# Fitting a nanobody to a helix and loop of a phosphopantetheine-binding protein

This site posed a mixed chemical problem: charged and polar side chains sat right beside hydrophobic ones, along a helix and an adjoining loop. A binder had to cover the greasy patches without stranding the polar groups next to them. The target was a phosphopantetheine-binding protein from Alteromonadaceae, and the binder was a 122-residue nanobody.

Target sequence: MERQKTFERLVQALGDAMNLPDVEISENTKLVDDLEADSVDFATILMELEEVFEIEIPDNTGEKISDATLGQITDFILKLKHEA

Starting nanobody: QVQLQESGGGSVQAGGSLKLSCAASGRTDSILQMGWFRQAPGQDREFVATIFSAGVTYYADSVKGRFTISRDNAKNTGYLQMNSLKPEDTAVYYCAAADGYTIRGQKYFDYWGQGTQVTVSS

The predicted pose of the binder on its target:
């Protein structure tokens, strides 16, 4: 339940942070390749994730998530929440 | 196979409220997402709101703060509470459901109701 809800909140946050294409979404969906996120989107996404999940995201995270799936980002969020 | 039946439509004066219901039947345990779309005369069907199975919601900008989507998983029923209604909210409202995730892509919703008319007069 926590992981599924975190994934759904990630999807909500992405919809708020960027102009999402009309595609089907899963844990295997890639932020750049499938959702077409650009560098401006990354800054907005990271700020939205910090607010939504009440976490501090390291400054170099944009480079880490540029090739990530939504499932990997979900797991990253959960790790940060656990370490906080 | 999932069947959806809307109810709760009707006529109301501007500023009023309505609550729509969407009862799902059939193989409802596969539904990951429920949503509402609407279509005004002469217009394309447009996204209104969606709720995912764990309860996270997403709204079109035009209805944020006025509409609230919810669901009761035990009853397999979704709801759309519509407050502060405006004449431009007049439309046929369609309930939809999906076996997967999307945000507002109507082609990815697998199941659709017949629609319920909402009319808002000034």
């Amino acid at each position: 339940m926590e992981r599924q809800k975190t994934f759904e909140r990630l999807v909500q946050a992405l919809g708020d942070a960027m102009n999402l294409p009309d595609v089907e979404i899963s844990e295997n969906t890639k932020l750049v390749d499938d959702l077409e996120a650009d560098s401006v989107d990354f800054a907005t996404i990271l700020m939205e994730l910090e607010e939504v999940f009440e976490i501090e995201i390291p400054d170099n995270t944009g480079e880490k998530i540029s090739d990530a799936t939504l499932g990997q980002i979900t797991d990253f969020i959960l790790k940060l929440k656990h370490e906080a | 196979q999932v069947q959806l039946q809307e109810s709760g439509g009707g006529s109301v004066q501007a500023g009023g409220s309505l609550k729509l219901s969407c009862a799902a039947s059939g193989r409802t345990d596969s539904i990951l997402q429920m949503g509402w779309f609407r279509q005004a005369p002469g217009q394309d069907r447009e996204f209104v709101a969606t709720i995912f199975s764990a309860g996270v919601t997403y709204y079109a900008d035009s209805v944020k703060g006025r509409f609230t989507i919810s669901r009761d998983n035990a009853k397999n029923t979704g709801y759309l509470q519509m407050n502060s209604l405006k004449p431009e909210d007049t439309a046929v409202y369609y309930c939809a459901a999906a076996d997967g995730y999307t945000i507002r892509g109507q082609k990815y919703f697998d199941y659709w109701g017949q629609g319920t008319q909402v009319t808002v007069s000034s």

Every structure and outcome here came from computer prediction, and none was measured. Residues are numbered sequentially along each chain, without an antibody numbering scheme.

The nanobody's CDR2 lay along the target helix from Q4 to G15, while CDR3 reached both that helix and the loop from L20 to I25. Each candidate was built on the best design so far, called the template. Edits always refer to the nanobody.

## F52R/Y101M

The model suggested that F52R/Y101M severely hindered recognition of the target. In the template, F52 rested against target E8 and V11. Y101 hydrogen-bonded to target Q4 and E8, leaned on F7, E8 and I25, and paired its backbone with that of I25. The candidate could not be placed reliably, so its contacts were unknown, but losing both aromatic rings was a plausible cause.

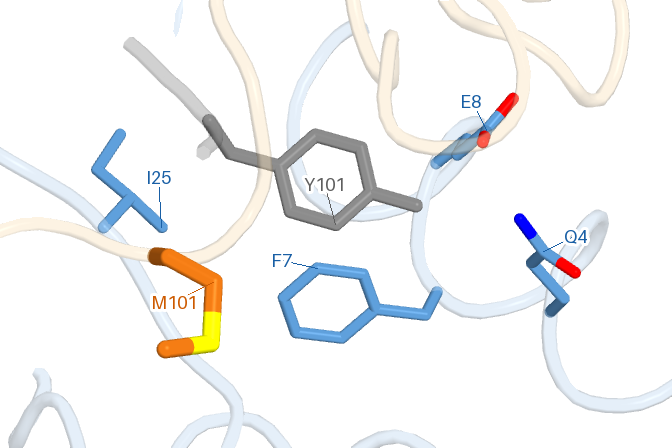
Y101M laid onto the template's pose near target Q4, F7, E8 and I25, with the old side chain gray, the new one orange and target residues blue. These views use one predicted model apiece and draw its polar contacts as dashes; the description keeps to bonds found in a majority of the models.

## S53G/Y101V

With S53G/Y101V applied, the predicted hold on the target weakened sharply, and no dependable complex emerged. S53 and Y101 had both hydrogen-bonded to target Q4 and E8. Neither glycine nor valine has a side chain that can do so.

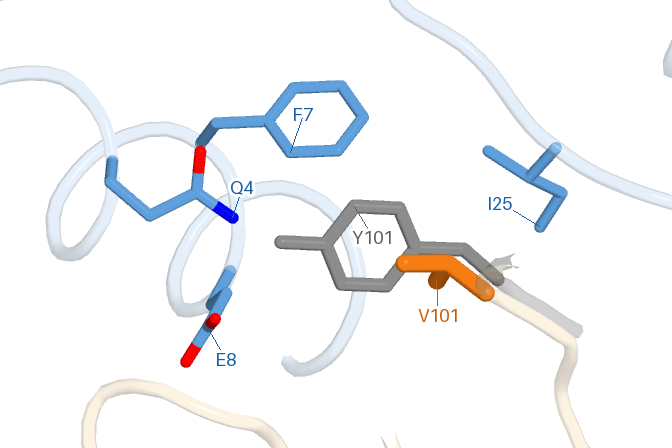
Y101V beside target Q4, F7, E8 and I25.

## Y58S/Y101R/K107Y/Y108E

Between the template and Y58S/Y101R/K107Y/Y108E, the better predicted binder was the template, by far. Besides Y101, this replaced Y58, which touched target G15 and bonded to its backbone, Y108, which covered target D22, V23 and E24, and K107, which only grazed D22. With no settled pose, the loss could not be traced to any one edit.

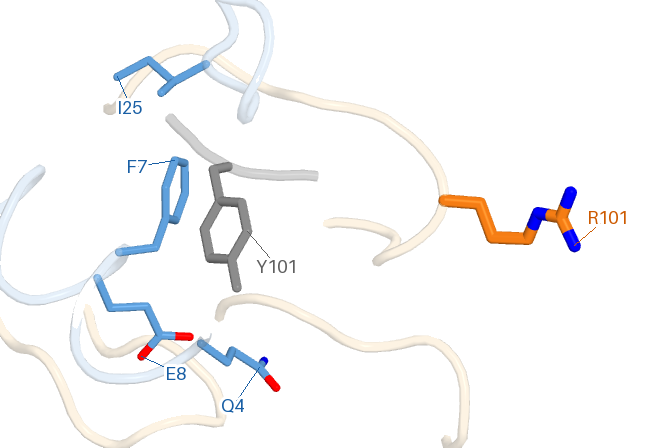
Y101R laid onto the template's pose near target Q4, F7, E8 and I25.

## T57R/Y58E

T57R/Y58E greatly weakened computed binding and left the docking uncertain. T57 had bonded to target Q12 through its backbone, which arginine could in principle also do. The more obvious liability was Y58E, which exchanged a ring lying on target G15 for a negative charge near D16.

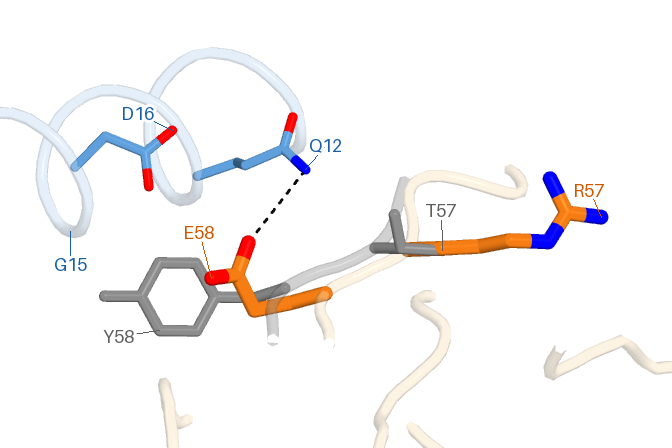
T57R and Y58E beside target Q12, G15 and D16.

## V56E/T57Y

Predicted binding after V56E/T57Y was far worse than the template's, again without a trustworthy pose. V56 had nestled among target K5, E8, R9 and Q12. A glutamate there might have paired with K5 or R9, but it also risked repelling E8, and the bulkier residue at 57 may have added to the trouble.

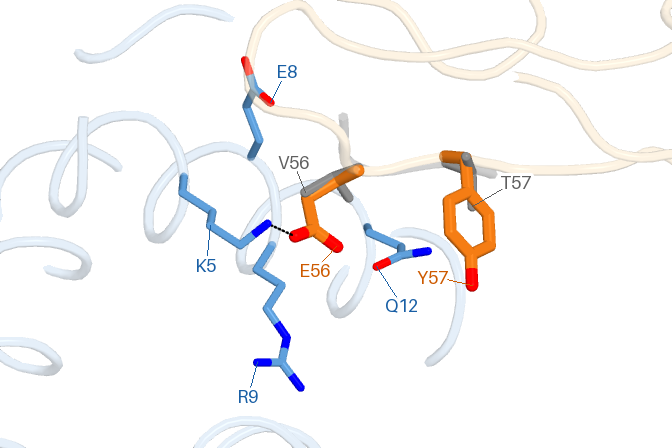
V56E and T57Y beside target K5, E8, R9 and Q12.

## Y101W/T102L

According to the model, Y101W/T102L badly impaired recognition, and the nanobody found no convincing position. Tryptophan kept an aromatic surface at 101 but changed its shape and dropped the hydroxyl. Leucine likewise lacked the hydroxyl with which T102 had bonded to the backbone of target V23.

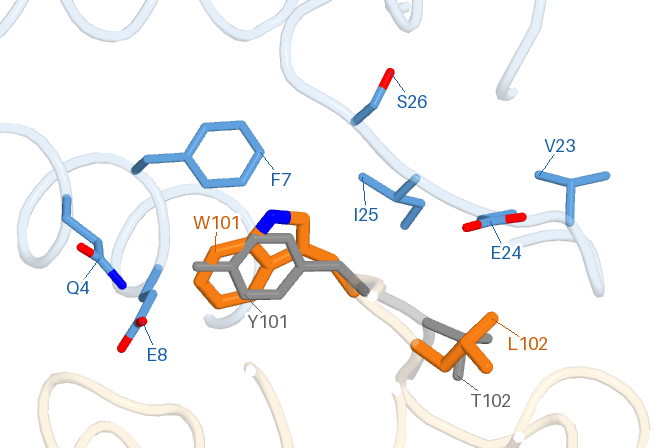
Y101W and T102L beside target Q4, F7, E8 and V23 through S26.

## Y101F/Y108E

Once Y101F/Y108E was introduced, the expected grip on the target became much weaker, with no reliable complex to inspect. Phenylalanine removed only the hydroxyl that had bonded to target Q4 and E8. However, Y108E also put an acid where the template touched target D22 and E24, so this was not a clean test of that hydroxyl.

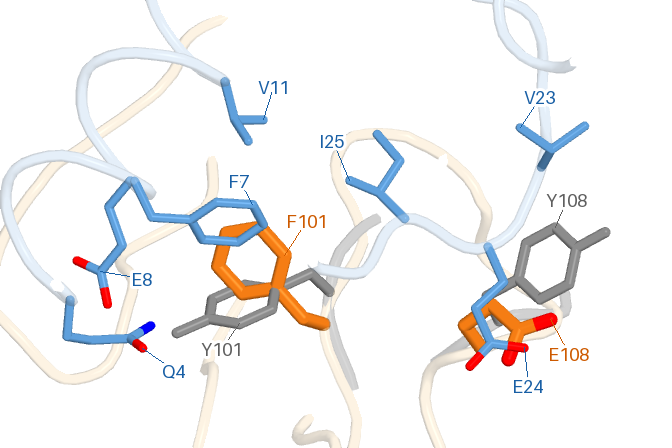
Y101F and Y108E beside target Q4, F7, E8, V11 and V23 through I25.

## A54E/G100T

Of the template and A54E/G100T, the candidate was the better predicted binder. E54 kept alanine's contacts with target Q4 and K5 and its backbone bond to E8, and now lay against E8 as well. No salt bridge to K5 appeared. In CDR3, G100 had merely brushed target E24, whereas T100 pressed against it and formed a hydrogen bond.

Both edits added contact while leaving the central residues in place, which probably explained the gain, though their shares could not be separated. This candidate became the template.

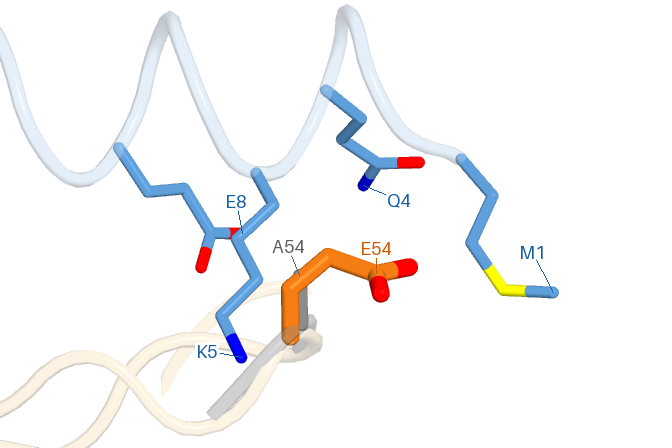
A54E beside target M1, Q4, K5 and E8.

## E54P/T102E

E54P/T102E drastically reduced modelled binding, and the placement was unresolved. Proline has no backbone NH to donate, which could have disrupted the bond from position 54 to target E8. T102E replaced the hydroxyl bonded to target V23 with an acid facing an already acidic loop.

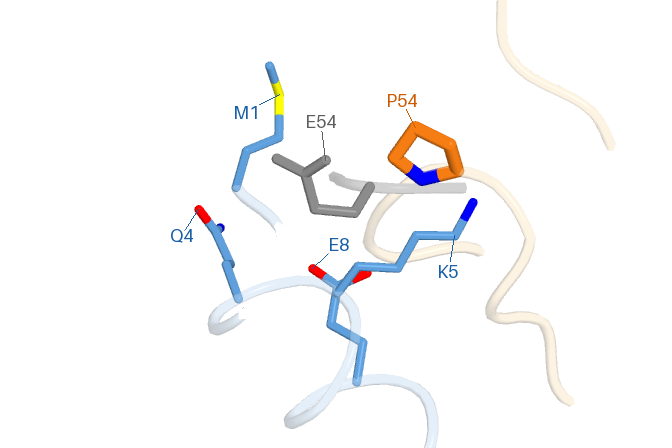
E54P laid onto the template's pose near target M1, Q4, K5 and E8.

## L32F/S53E/E54S/Y58G

Binding after L32F/S53E/E54S/Y58G was predicted to fall far below the template's. L32, in CDR1, had only skimmed target Q4. S53E brought a negative charge toward target E8, E54S shortened a side chain lying on the helix, and Y58G removed the ring over G15. No clear pose was available to distinguish these effects.

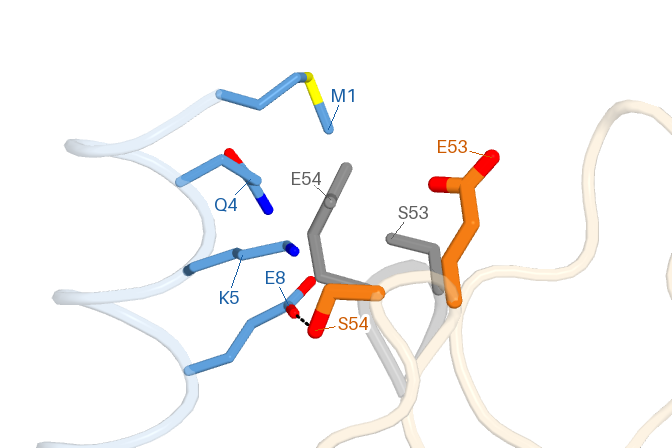
S53E and E54S beside target M1, Q4, K5 and E8.

## F52W/V56A

The model indicated that F52W/V56A strongly hindered recognition, although it did yield a pose. W52 touched target E8 and V11, as phenylalanine had. A56 still reached E8 and Q12 but lost K5 and R9. The nanobody's G55 gained a backbone bond to E8, while Y58 lost its bond to target G15. The larger ring thus found no new partner to offset these losses, though that only partly explained so large a drop.

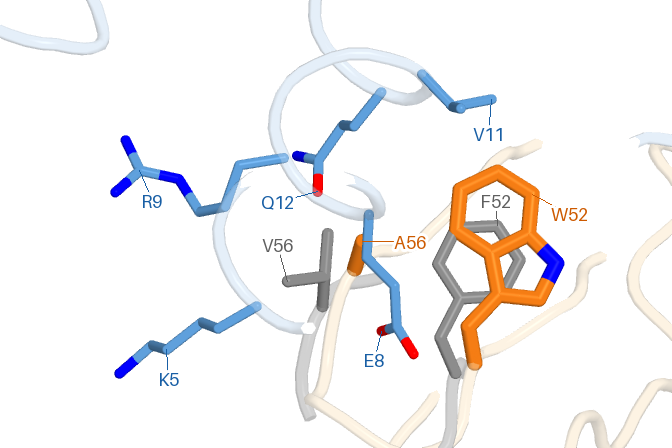
F52W and V56A beside target K5, E8, R9, V11 and Q12.

## E54W/I103D

With E54W/I103D in place, the predicted association weakened greatly and no pose could be trusted. I103 had sat against target V11 and L20, and aspartate is costly to bury against such hydrocarbon. The bulky tryptophan at 54, beside target Q4, K5 and E8, may also have contributed.

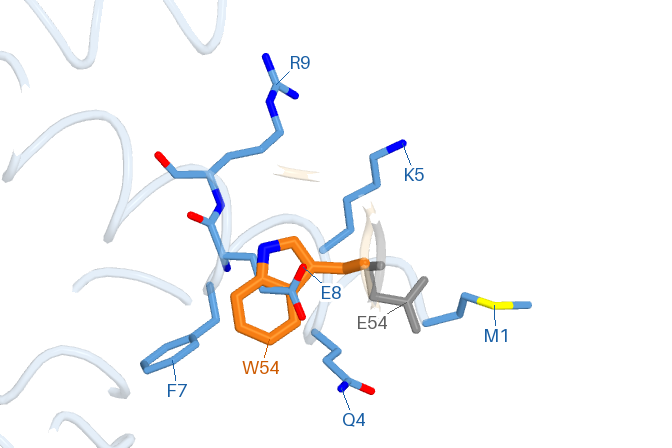
E54W laid onto the template's pose near target M1, Q4, K5, F7, E8 and R9.

## S53K/Y101K/I103V/Y108K

Comparing the template with S53K/Y101K/I103V/Y108K, the prediction overwhelmingly favored the template. Lysines might have seemed suited to target E8 and E24, but they displaced the hydrogen-bonding S53 and the rings of Y101 and Y108, while valine shortened the reach toward target V11 and L20. The candidate had no credible docking, suggesting that opposite charge could not substitute for fit.

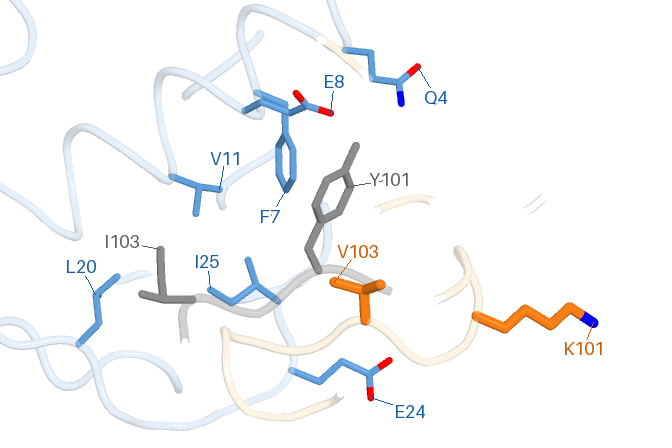
Y101K and I103V laid onto the template's pose near target Q4, F7, E8, V11, L20, E24 and I25.

## S53Y/R104S

S53Y/R104S weakened predicted binding. Y53 kept the backbone bond to target E8 but lost serine's side-chain bonds to Q4 and E8. R104 had formed a salt bridge with target D22 and a hydrogen bond to the L20 backbone, whereas S104 made no lasting contact. Polar links disappeared on both helix and loop, and either loss could have mattered.

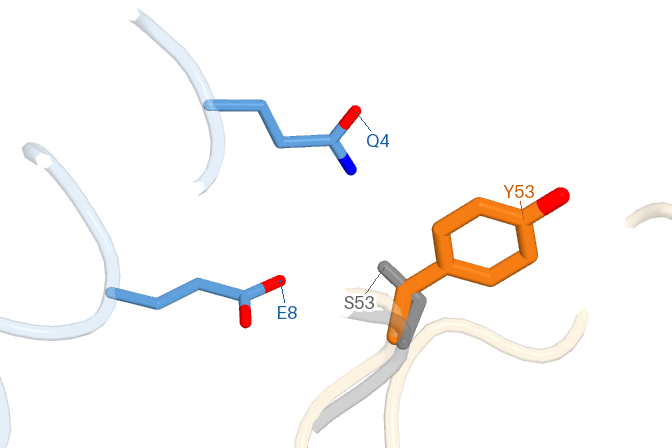
S53Y beside target Q4 and E8.

## E54Y/V56Y

Computed binding after E54Y/V56Y was worse than the template's. Both tyrosines kept the contacts of the residues they replaced, and Y54 also reached target M1. Elsewhere, however, S53 lost its bond to target Q4 and I103 lost touch with V11. The added bulk may have nudged the nanobody out of its seat.

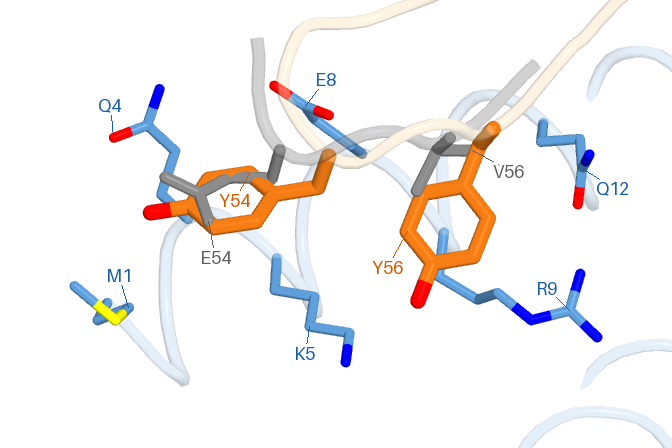
E54Y and V56Y beside target M1, Q4, K5, E8, R9 and Q12.

## F52L/E54G/V56A/T102G

The model suggested that F52L/E54G/V56A/T102G seriously undermined recognition, leaving the binding mode undefined. Every edit shrank a contacting side chain: the first three along the target helix around E8, and the last at the V23 backbone. Too little complementary surface may have remained.

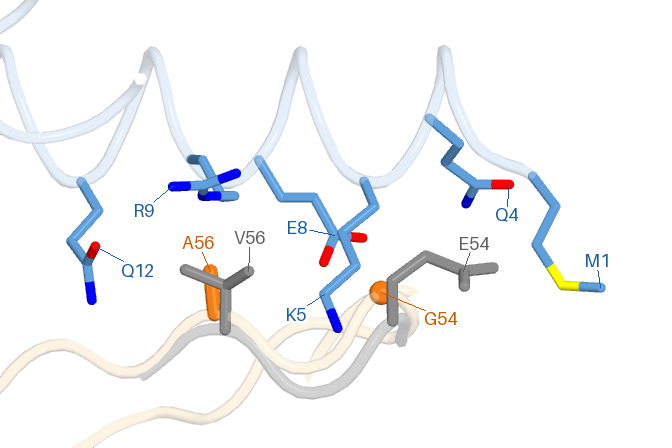
E54G and V56A laid onto the template's pose near target M1, Q4, K5, E8, R9 and Q12.

## F52W/S53L/V56A/Y58F

When F52W/S53L/V56A/Y58F was applied, the predicted hold on the target strengthened. W52 now reached target I25 as well as E8 and V11. F58 gave up G15 and settled against V11 and Q12. L53 lost serine's side-chain bonds but kept its backbone bond to E8, and the backbones of G55 and A56 now bonded to E8 too, with A56 resting against that residue alone. In CDR3, I103 shifted from target V11 to I25, while T100 and T102 lost their hydrogen bonds to E24 and V23.

F52W/V56A alone had fared far worse on the same template, so S53L, Y58F or both made the difference. A reasonable reading was that CDR2 reseated, cradling target E8 with its backbone while its rings covered the hydrophobic patch. This candidate became the template.

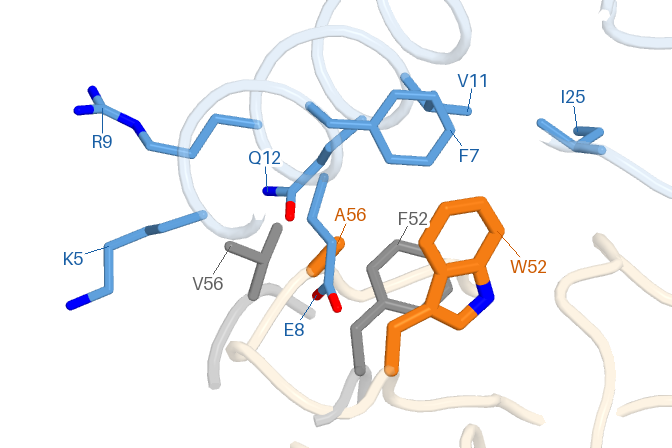
F52W and V56A beside target K5, F7, E8, R9, V11, Q12 and I25.

## E54A/G105A

Of the template and E54A/G105A, the template was the better predicted binder. A54 kept the same target partners as glutamate, so its contacts did not explain the decline. A105 touched target D22 but lost glycine's backbone bond to it, and Y108 lost both its contact with D22 and its bond to that residue's backbone. A new R104 salt bridge to D22 and an A56 contact with target Q12 evidently did not compensate. The extra methyl at 105 may have disturbed CDR3, though that edit was never tested alone.

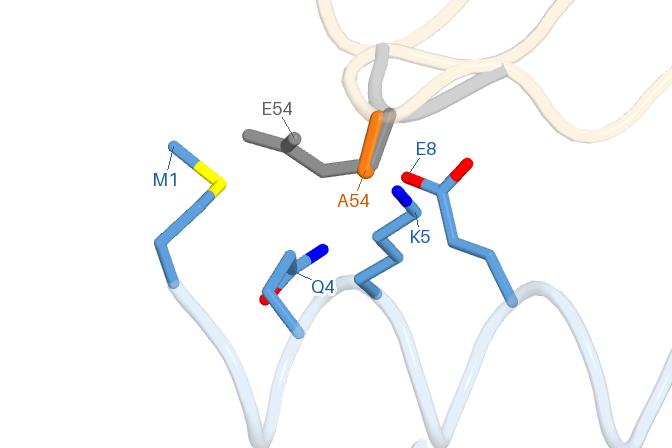
E54A beside target M1, Q4, K5 and E8.

## The resulting design

The best design overall carried F52W/S53L/A54E/V56A/Y58F/G100T. It was predicted to bind far better than the starting nanobody, with moderate confidence in the modelled interface.

Final sequence: QVQLQESGGGSVQAGGSLKLSCAASGRTDSILQMGWFRQAPGQDREFVATIWLEGATFYADSVKGRFTISRDNAKNTGYLQMNSLKPEDTAVYYCAAADTYTIRGQKYFDYWGQGTQVTVSS

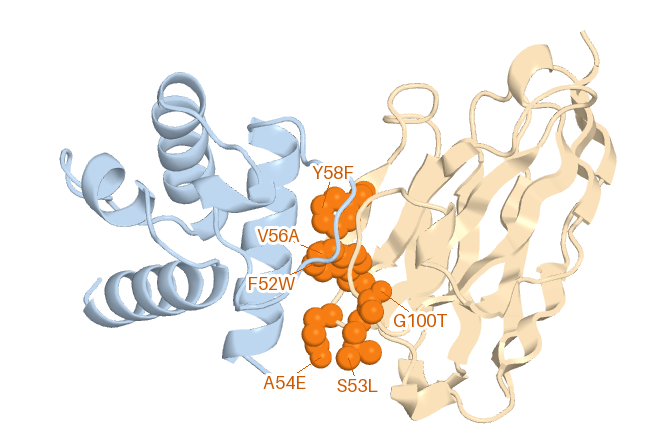
The final complex, with the target pale blue, the nanobody pale orange and side chains that differ from the start shown as orange spheres.

## What this target wants from a binder

Since edits always came in groups, preferences at individual positions remained inferences. On the helix, the predictions favored surrounding target E8 with backbone hydrogen bonds from nanobody residues 53 to 56, with another from T57 to target Q12. They favored aromatic rings at 52 and 58 over target V11, and glutamate at 54 beside Q4 and K5. Tryptophan at 52 and alanine at 56 paid off only in the company of L53 and F58.

In CDR3, the predictions favored tyrosine at 101, whose hydroxyl, ring and backbone tied the target's helix to its loop. Every candidate that replaced it fared far worse. Along the loop, they favored threonines at 100 and 102 against target E24, a hydrophobic residue at 103 against L20 and I25, and arginine at 104, glycine at 105 and tyrosine at 108 around D22.

The predictions disfavored combinations that traded the interface rings for small or charged residues, put acids against hydrophobic or acidic target surface, placed proline at 54, or crowded 54 and 56 with large rings.